User: A phenylalanine on a helix of the target, a YCII-related domain-containing protein, lies against several side chains of this 63-residue minibinder.
The target sequence is: MATEQYFIIVPDLPSAPRLAVRPKHFAKISQESPTSLPRTLFGGAYLSSQPTPEATSTPEKWPFAGSSLVLELPAGSGEGAVKEWLKNDPYSTGGVWDWENARIFKFKAGVSNVKELSTGGAAAVATASGDGETEA
The starting binder is: SEEEVKKKIKKLFKKWKDAAEAGASDKDLKKILKKIQKILDKYPGNYDEDKYKLRMLQGIFGQ

Predicted starting complex, target first:
């Protein structure tokens, strides 16, 4: 299936109640299938400053400023579908994301370094970036 | 069987989602992910989609 990707920067609203809404955002993300669209290829918060080394392991205390992510959709979906997807996220309905002022860029992924993902996954057996092992 | 393992993992992902919706702490959510990881460690095989989802949720706490 042909797809297209968007790089997204969505700022938090002033006084965003991010920690209060965060559990609902987590639940929504958990419903995404890695093999069906739309899907998040990667994502995370962007920060107003880097956490101190002591704070690195306590993300709930990070100085959140917004979210950044890459979203993959069927080809032809367009930026409007991206904005609708953002609008319907719990962070938007809960007053965290300033989704109307999201910056959305047409995107083509180039370099990916899976070693920087902090998950428990080794390189995926079928789909890795091509680094390291020759297994698919 | 692989089908039985996938069913068990699906139940735990649903439990994770329900706990998240209920406002469970990061610690409680991480406990569920550890259970999924243990299953995937015990029954190696072609669980690529489940492994991908687990990796995504293990990193979710910086969202």
């Amino acid at each position: 299936m042909a797809t297209e990707q968007y790089f997204i920067i969505v700022p938090d609203l002033p006084s965003a109640p991010r920690l209060a809404v965060r559990p609902k955002h987590f639940a929504k993300i958990s419903q995404e299938s890695p093999t069906s669209l739309p899907r998040t290829l990667f994502g995370g918060a962007y920060l107003s400053s880097q956490p101190t080394p002591e704070a690195t392991s306590t993300p709930e205390k990070w100085p959140f400023a917004g979210s950044s992510l890459v979203l993959e959709l069927p080809a032809g979906s367009g930026e409007g579908a991206v904005k609708e997807w953002l609008k319907n996220d719990p962070y938007s309905t809960g007053g965290v994301w300033d989704w109307e002022n999201a910056r959305i860029f047409k995107f083509k992924a180039g370099v990916s370094n899976v070693k920087e993902l902090s998950t428990g996954g080794a390189a995926a057996v079928a789909t890795a970036s091509g680094d390291g092992e020759t297994e698919a | 069987s692989e089908e039985e393992v996938k069913k068990k993992i699906k139940k735990l992902f649903k439990k994770w989602k329900d706990a998240a919706e209920a406002g469970a702490s990061d610690k409680d959510l991480k406990k569920i992910l550890k259970k999924i990881q243990k299953i995937l460690d015990k029954y190696p095989g072609n669980y690529d989609e489940d492994k991908y989802k687990l990796r995504m949720l293990q990193g979710i706490f910086g969202q």
How do they meet?

Advisor: The binder's Trp16, Leu29, Ile60 and Phe61 gather around that residue, the target's Phe26. Nearby, binder Asp26 forms a salt bridge with target Arg22, and the binder's tail makes backbone hydrogen bonds. Every structure here, and every gain, loss or tie, is computed rather than measured.

User: What happens with Ala20 to Met and Gln63 to Trp in the binder?

Advisor: This variant is inferior by the score. Originally, Ala20 rests against target Ala27, while Gln63 touches target Ile29 and hydrogen-bonds to Arg18, Gly43 and Tyr91. The variant has no reliable placement. Both mutations add bulk, so crowding is plausible, but either could be responsible.

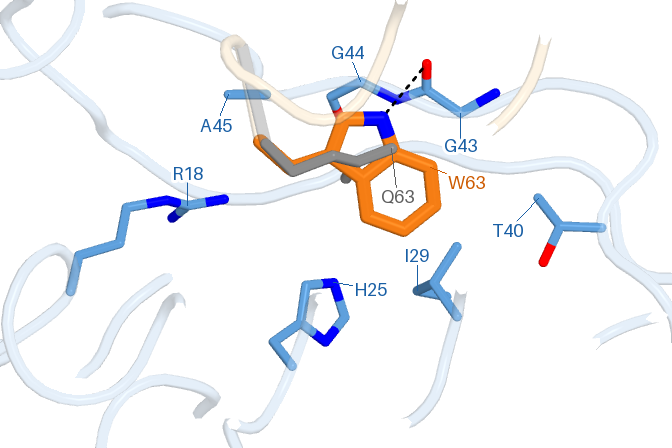
Gln63 to Trp near target Arg18, Ile29 and Gly43, with the old side chain gray, the new one orange and target residues blue. These views use one predicted model apiece and draw its polar contacts as dashes; some don't hold up in repeat predictions, and the text doesn't count them.

User: And Gln63 to Ser alone?

Advisor: Predicted affinity rises sharply. Of the glutamine's contacts, serine retains only the hydrogen bond from its backbone to target Tyr91, so the contacts do not explain the gain. A short side chain may simply settle more easily at the binder's tip. This variant becomes the parent sequence, on which further mutations are made.

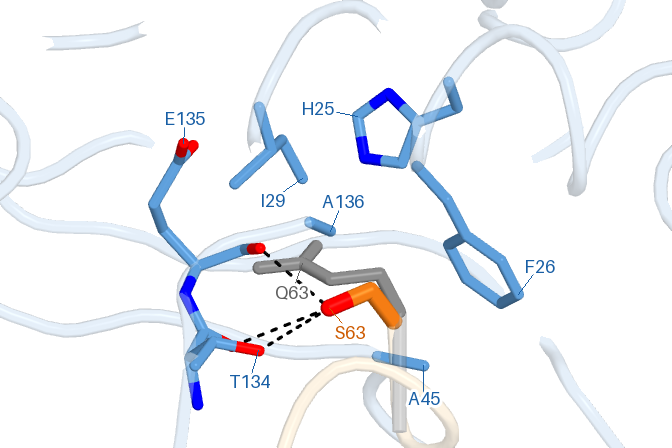
Gln63 to Ser near target His25, Phe26, Ile29 and Ala45.

User: What about Glu21 to Met, Tyr52 to His and Leu57 to Asp?

Advisor: Together they are predicted to diminish binding greatly. In the parent, these residues lie against the target's Ala27, Pro34 and Ser30, respectively; the variant's position is uncertain. Burying an aspartate where leucine sat could be costly, though that mutation is not isolated.

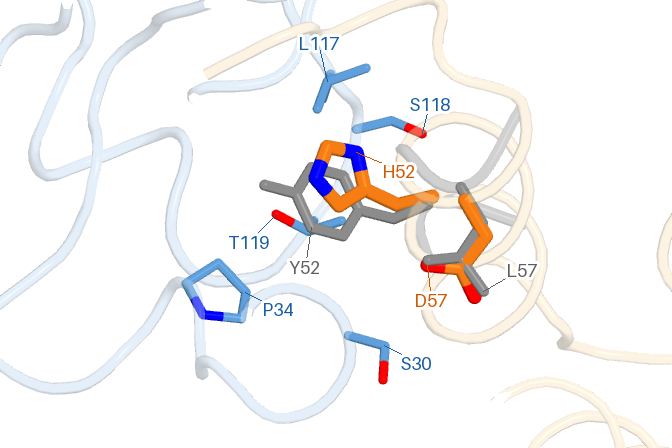
Tyr52 to His and Leu57 to Asp, laid onto the parent's pose near target Ser30 and Pro34.

User: How do Met56 to Gln and Ile60 to Val fare?

Advisor: The pair is predicted to stabilize the complex. On the binder's third helix, Met56 only grazes target Ile29 and Ser30, and glutamine makes no lasting contact. Valine, like isoleucine, meets target Phe26 and Ile29, preserving that nonpolar patch with one carbon fewer. Neither mutation can be credited alone, and both enter the parent sequence.

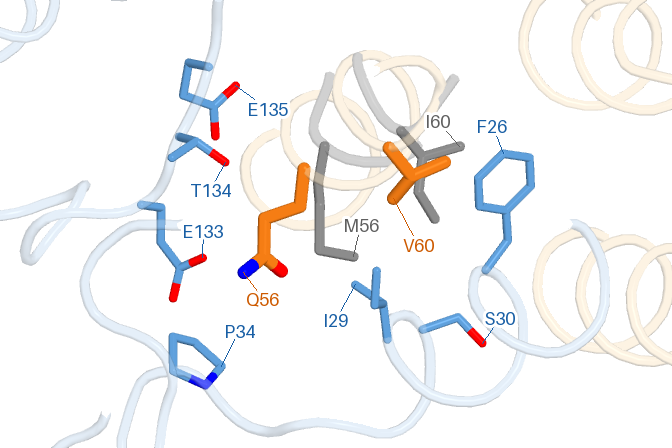
Met56 to Gln and Ile60 to Val near target Phe26, Ile29 and Ser30.

User: What does Tyr52 to Met do?

Advisor: Predicted affinity is essentially unchanged. Tyrosine touches target Pro34 and Glu133, whereas the flexible methionine touches Pro34 and Thr35. The binder shifts, and its Gln56 gains a hydrogen bond to the backbone of target Glu32. These exchanges appear to balance, and the parent keeps Tyr52.

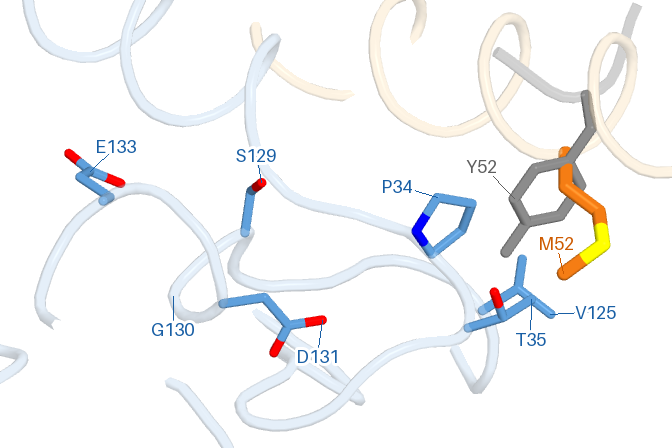
Tyr52 to Met near target Pro34, Thr35 and Glu133.

User: And Lys30 to Ile with Lys53 to Ser?

Advisor: By the score, this variant is far inferior. In the parent, Lys30 brushes target Ser57 and Pro59, and Lys53 brushes target Ser30. The variant cannot be placed dependably. Such light contacts hardly explain the loss, though removing two positive charges or weakening the binder's helices might.

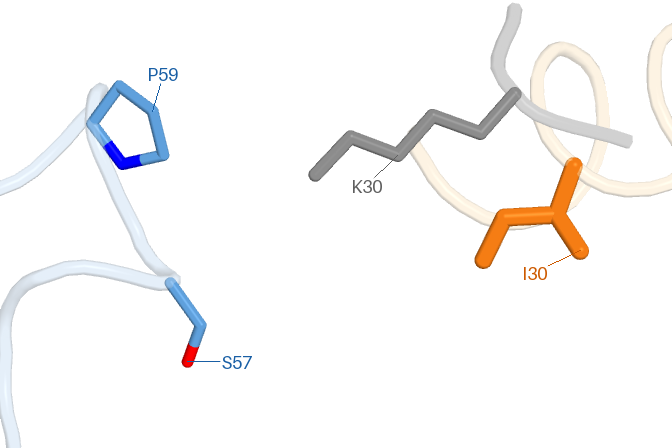
Lys30 to Ile, laid onto the parent's pose beside target Ser57 and Pro59.

User: What follows from Asp26 to Ser and Leu57 to Phe?

Advisor: They are predicted to destabilize the complex severely. Asp26, on the binder's second helix, pairs with target Arg22, although it also sits near the like-charged Glu60. Serine cannot form that salt bridge, and phenylalanine may fit poorly where Leu57 meets target Ser30. No clear binding mode emerges to separate these explanations.

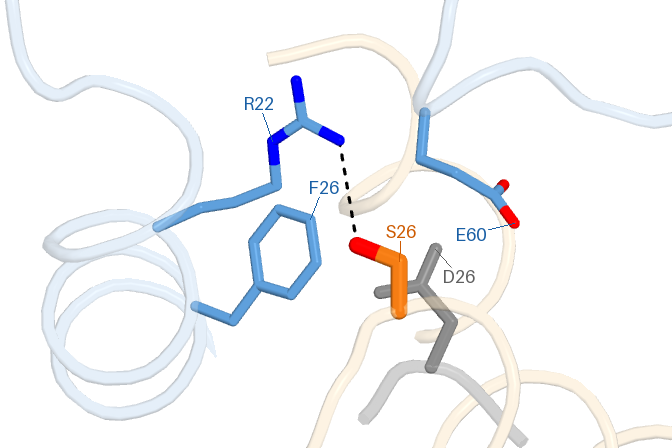
Asp26 to Ser near target Arg22, Phe26 and Glu60.

User: How about Gln37 to Leu and Phe61 to Tyr?

Advisor: Predicted affinity falls steeply. Gln37 has no persistent target contact, but Phe61 nestles against target Phe26 and Pro59 while its backbone hydrogen-bonds to Arg22. The variant's placement is unresolved. An added hydroxyl in those nonpolar surroundings is the likelier problem, though Leu37 could contribute.

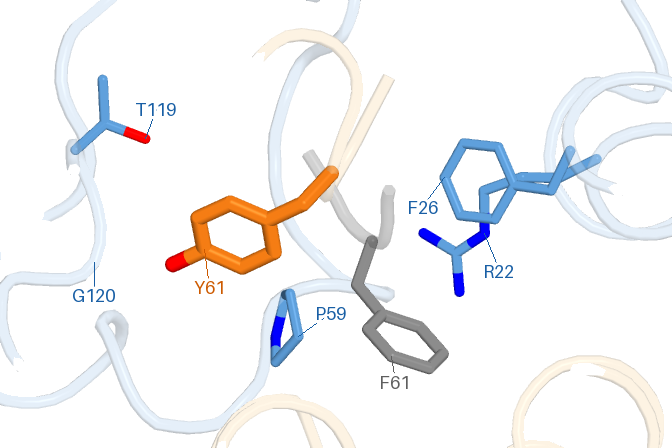
Phe61 to Tyr near target Arg22, Phe26 and Pro59.

User: And Trp16 to Tyr, Ala20 to Leu and Gly23 to Asn?

Advisor: This combination is predicted to diminish binding substantially. In the parent, Trp16 covers target Phe26 and Ser30, Ala20 meets Ala27, and Gly23 skims Pro23. The variant finds no convincing arrangement. A smaller ring, added bulk and a less adaptable loop are all possible causes.

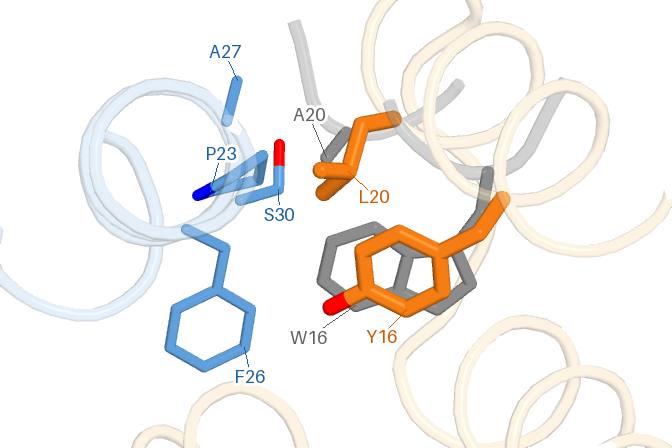
Ala20 to Leu and Trp16 to Tyr near target Pro23, Phe26, Ala27 and Ser30.

User: What does Ala20 to Phe do by itself?

Advisor: It is predicted to destabilize the complex strongly. The contact between alanine and target Ala27 gives way to an ill-defined pose. The binder's first helix probably runs too close to the target for a large side chain, which also fits the variants carrying methionine or leucine here.

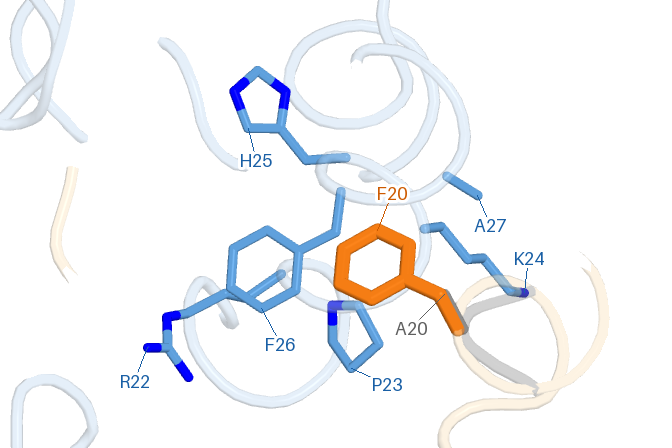
Ala20 to Phe, laid onto the parent's pose near target Pro23, Phe26 and Ala27.

User: And Gly62 to Ala?

Advisor: The variant is about level with the parent by the score. Alanine preserves glycine's backbone hydrogen bond with target Ala45 and adds a contact with target Trp62. Binder Lys30 also gains a hydrogen bond to the backbone of target Ser57. A methyl group seems to fit without clear benefit, so the parent retains Gly62.

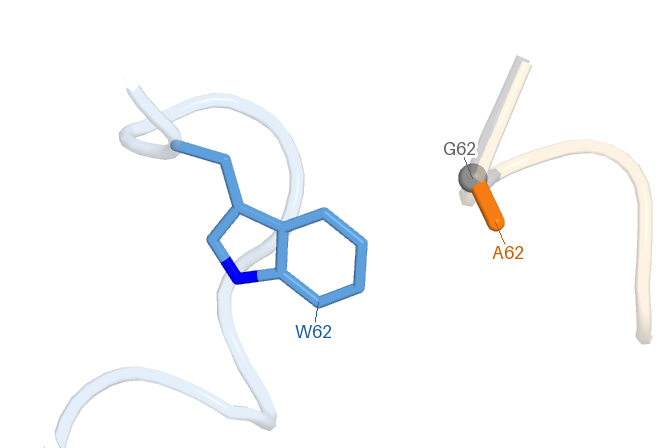
Gly62 to Ala beside target Trp62.

User: What comes of Glu21 to Leu and Leu29 to Phe?

Advisor: A large fall in predicted affinity. The parent's Glu21 touches target Ala27 and its Leu29 touches target Phe26, but the variant has no trustworthy pose. A rigid ring at 29 might crowd the cluster around Phe26, although the leucine at 21 cannot be ruled out.

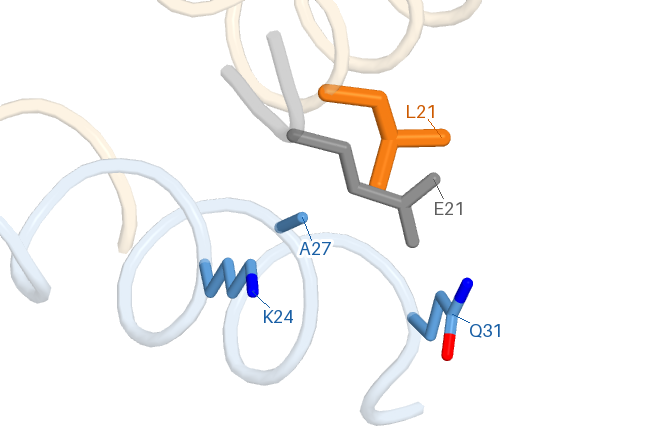
Glu21 to Leu near target Lys24, Ala27 and Gln31.

User: What about Lys17 to Tyr, Phe61 to Met and Gly62 to Phe?

Advisor: The result is greatly inferior by the score. Lys17 normally lies along target Gln31, Phe61 meets Phe26 and Pro59, and Gly62 bonds to the Ala45 backbone. Where the variant sits is unclear. Losing the ring at 61 and adding one at 62 could each dislodge the tail, and Tyr17 may also matter.

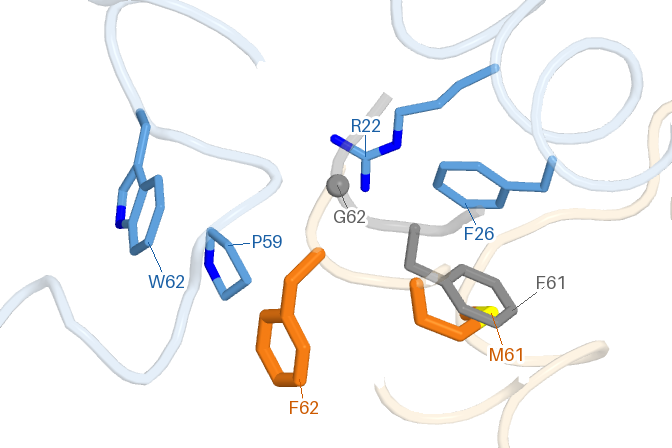
Gly62 to Phe and Phe61 to Met near target Phe26, Pro59 and Trp62.

User: And Gly23 to Lys?

Advisor: This mutation is predicted to diminish binding markedly. Lysine presses against target Pro23, which glycine only skims, and the binder moves. Its Glu49 and Leu57 gain contacts with target Thr35 and Ile29, but Ala20 loses target Ala27 and Phe61 loses Pro59. Adding a side chain to this loop seems to push the binder out of a better fit.

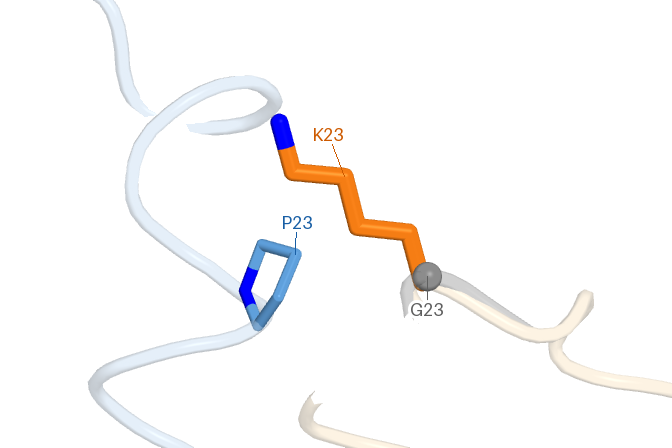
Lys23 replacing Gly23 beside target Pro23, with the old binder laid onto the new pose.

User: What does Phe61 to Pro do?

Advisor: Predicted affinity falls a long way, and the pose becomes indeterminate. Proline lacks the aromatic ring that meets target Phe26 and Pro59, and it restricts the backbone that bonds to Arg22. With the tyrosine and methionine variants, this suggests that the site suits phenylalanine in particular.

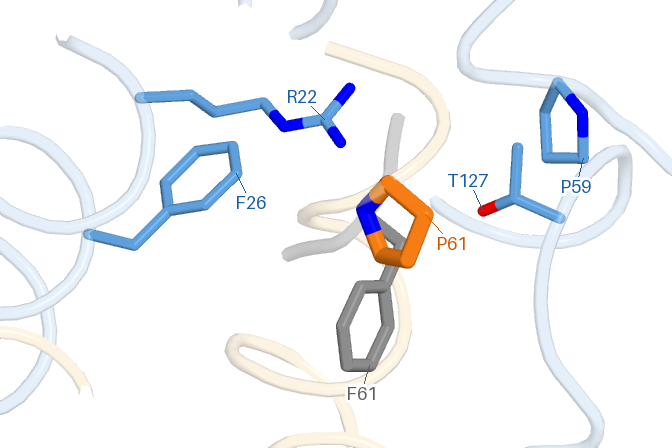
Phe61 to Pro near target Arg22, Phe26 and Pro59.

User: How do Lys17 to Ala, Ala24 to Trp and Leu57 to Tyr fare?

Advisor: They are predicted to destabilize the complex considerably. In the parent, Lys17 contacts target Gln31, Ala24 grazes Pro23 and Leu57 meets Ser30; no dependable pose results for the variant. Every variant replacing Leu57 fares badly, hinting that a midsized aliphatic residue suits it, but each carries other mutations.

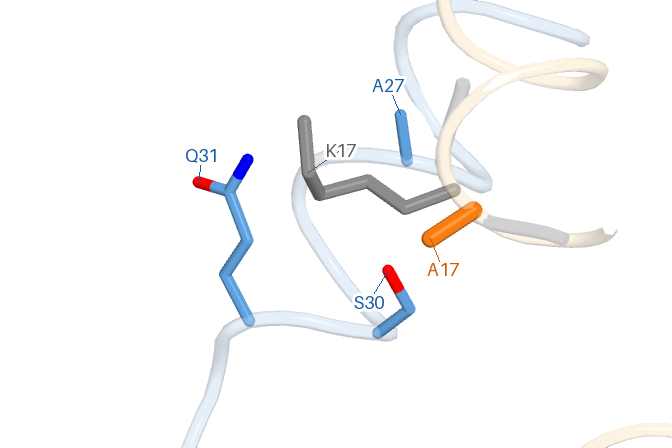
Lys17 to Ala near target Ala27, Ser30 and Gln31.

User: And Glu21 to Gln, Tyr52 to Met and Gly62 to Ala?

Advisor: These are predicted to boost binding. Gln21 keeps glutamate's contact with target Ala27 without the charge. Met52 retains target Pro34 and trades Glu133 for Thr35 and Ala128, while Ala62 keeps the bond to Ala45 and adds contact with Trp62. The binder shifts, and Gln56 bonds to the backbone of target Glu32. Met52 and Ala62 are each neutral alone, so the gain may reflect Gln21 or the combination. All three join the parent sequence.

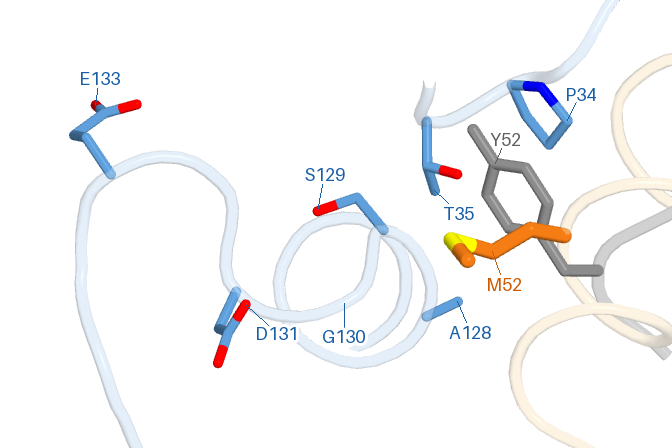
Tyr52 to Met near target Pro34, Thr35, Ala128 and Glu133.

User: What about Lys53 to Val and Ser63 to Leu?

Advisor: This pair proves much inferior by the score. The parent's Lys53 hydrogen-bonds to the backbone of target Ser30, and the Ser63 backbone bonds to Tyr91. The variant's placement is doubtful. Valine's side chain cannot hydrogen-bond, and leucine restores bulk at the tip; either could account for the loss.

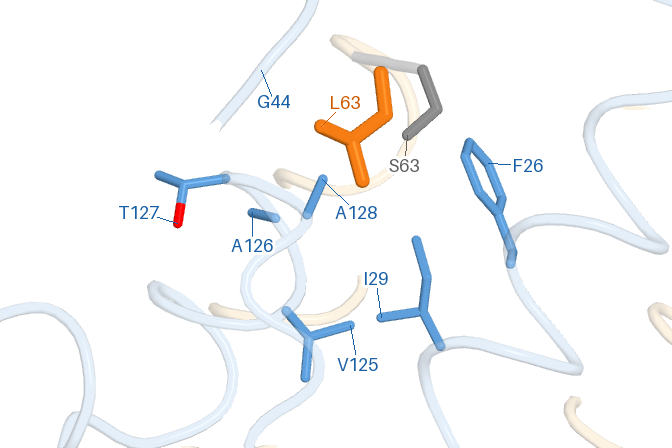
Ser63 to Leu near target Phe26, Ile29 and Gly44.

User: Which design is best overall?

Advisor: The one carrying Gln21, Met52, Gln56, Val60, Ala62 and Ser63. It is far superior to the start by the score, and its interface is modelled with confidence.
Its sequence is: SEEEVKKKIKKLFKKWKDAAQAGASDKDLKKILKKIQKILDKYPGNYDEDKMKLRQLQGVFAS

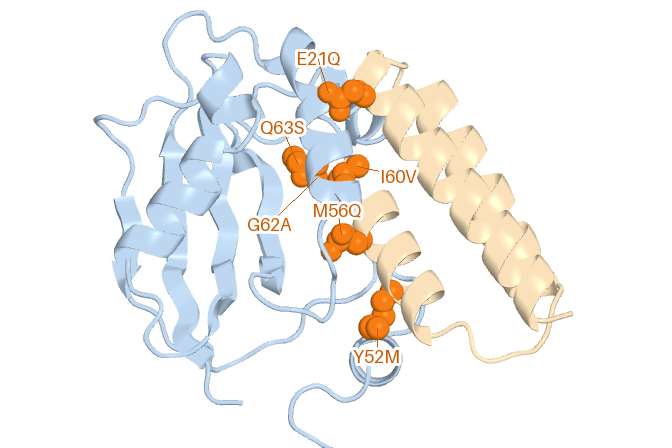
The final complex, with the target pale blue, the binder pale orange and the side chains that differ from the start as orange spheres.

User: What does this target want from a binder?

Advisor: The predictions favor nonpolar side chains around the target's Phe26 and Ile29, supplied by binder Trp16, Leu29, Leu57, Val60 and especially Phe61. They favor small residues where the chains run close: Ala20 against target Ala27, Gly23 beside Pro23, and glycine or alanine at 62. Serine at 63 gives the clearest single gain.

Around that core, the best design pairs binder Asp26 with target Arg22 and Arg55 with Glu116, lays Met52 against Pro34, and hydrogen-bonds Lys53 and Gln56 to the target's backbone. The tail's own backbone bonds to target Arg22, Ala45 and Tyr91.

The predictions argue most directly against bulk at binder positions 20 and 23 and proline at 61. Less certainly, since those mutations come in groups, they discourage replacing Asp26, Lys53 or Leu57, other substitutes for Phe61, and large side chains at 62 and 63.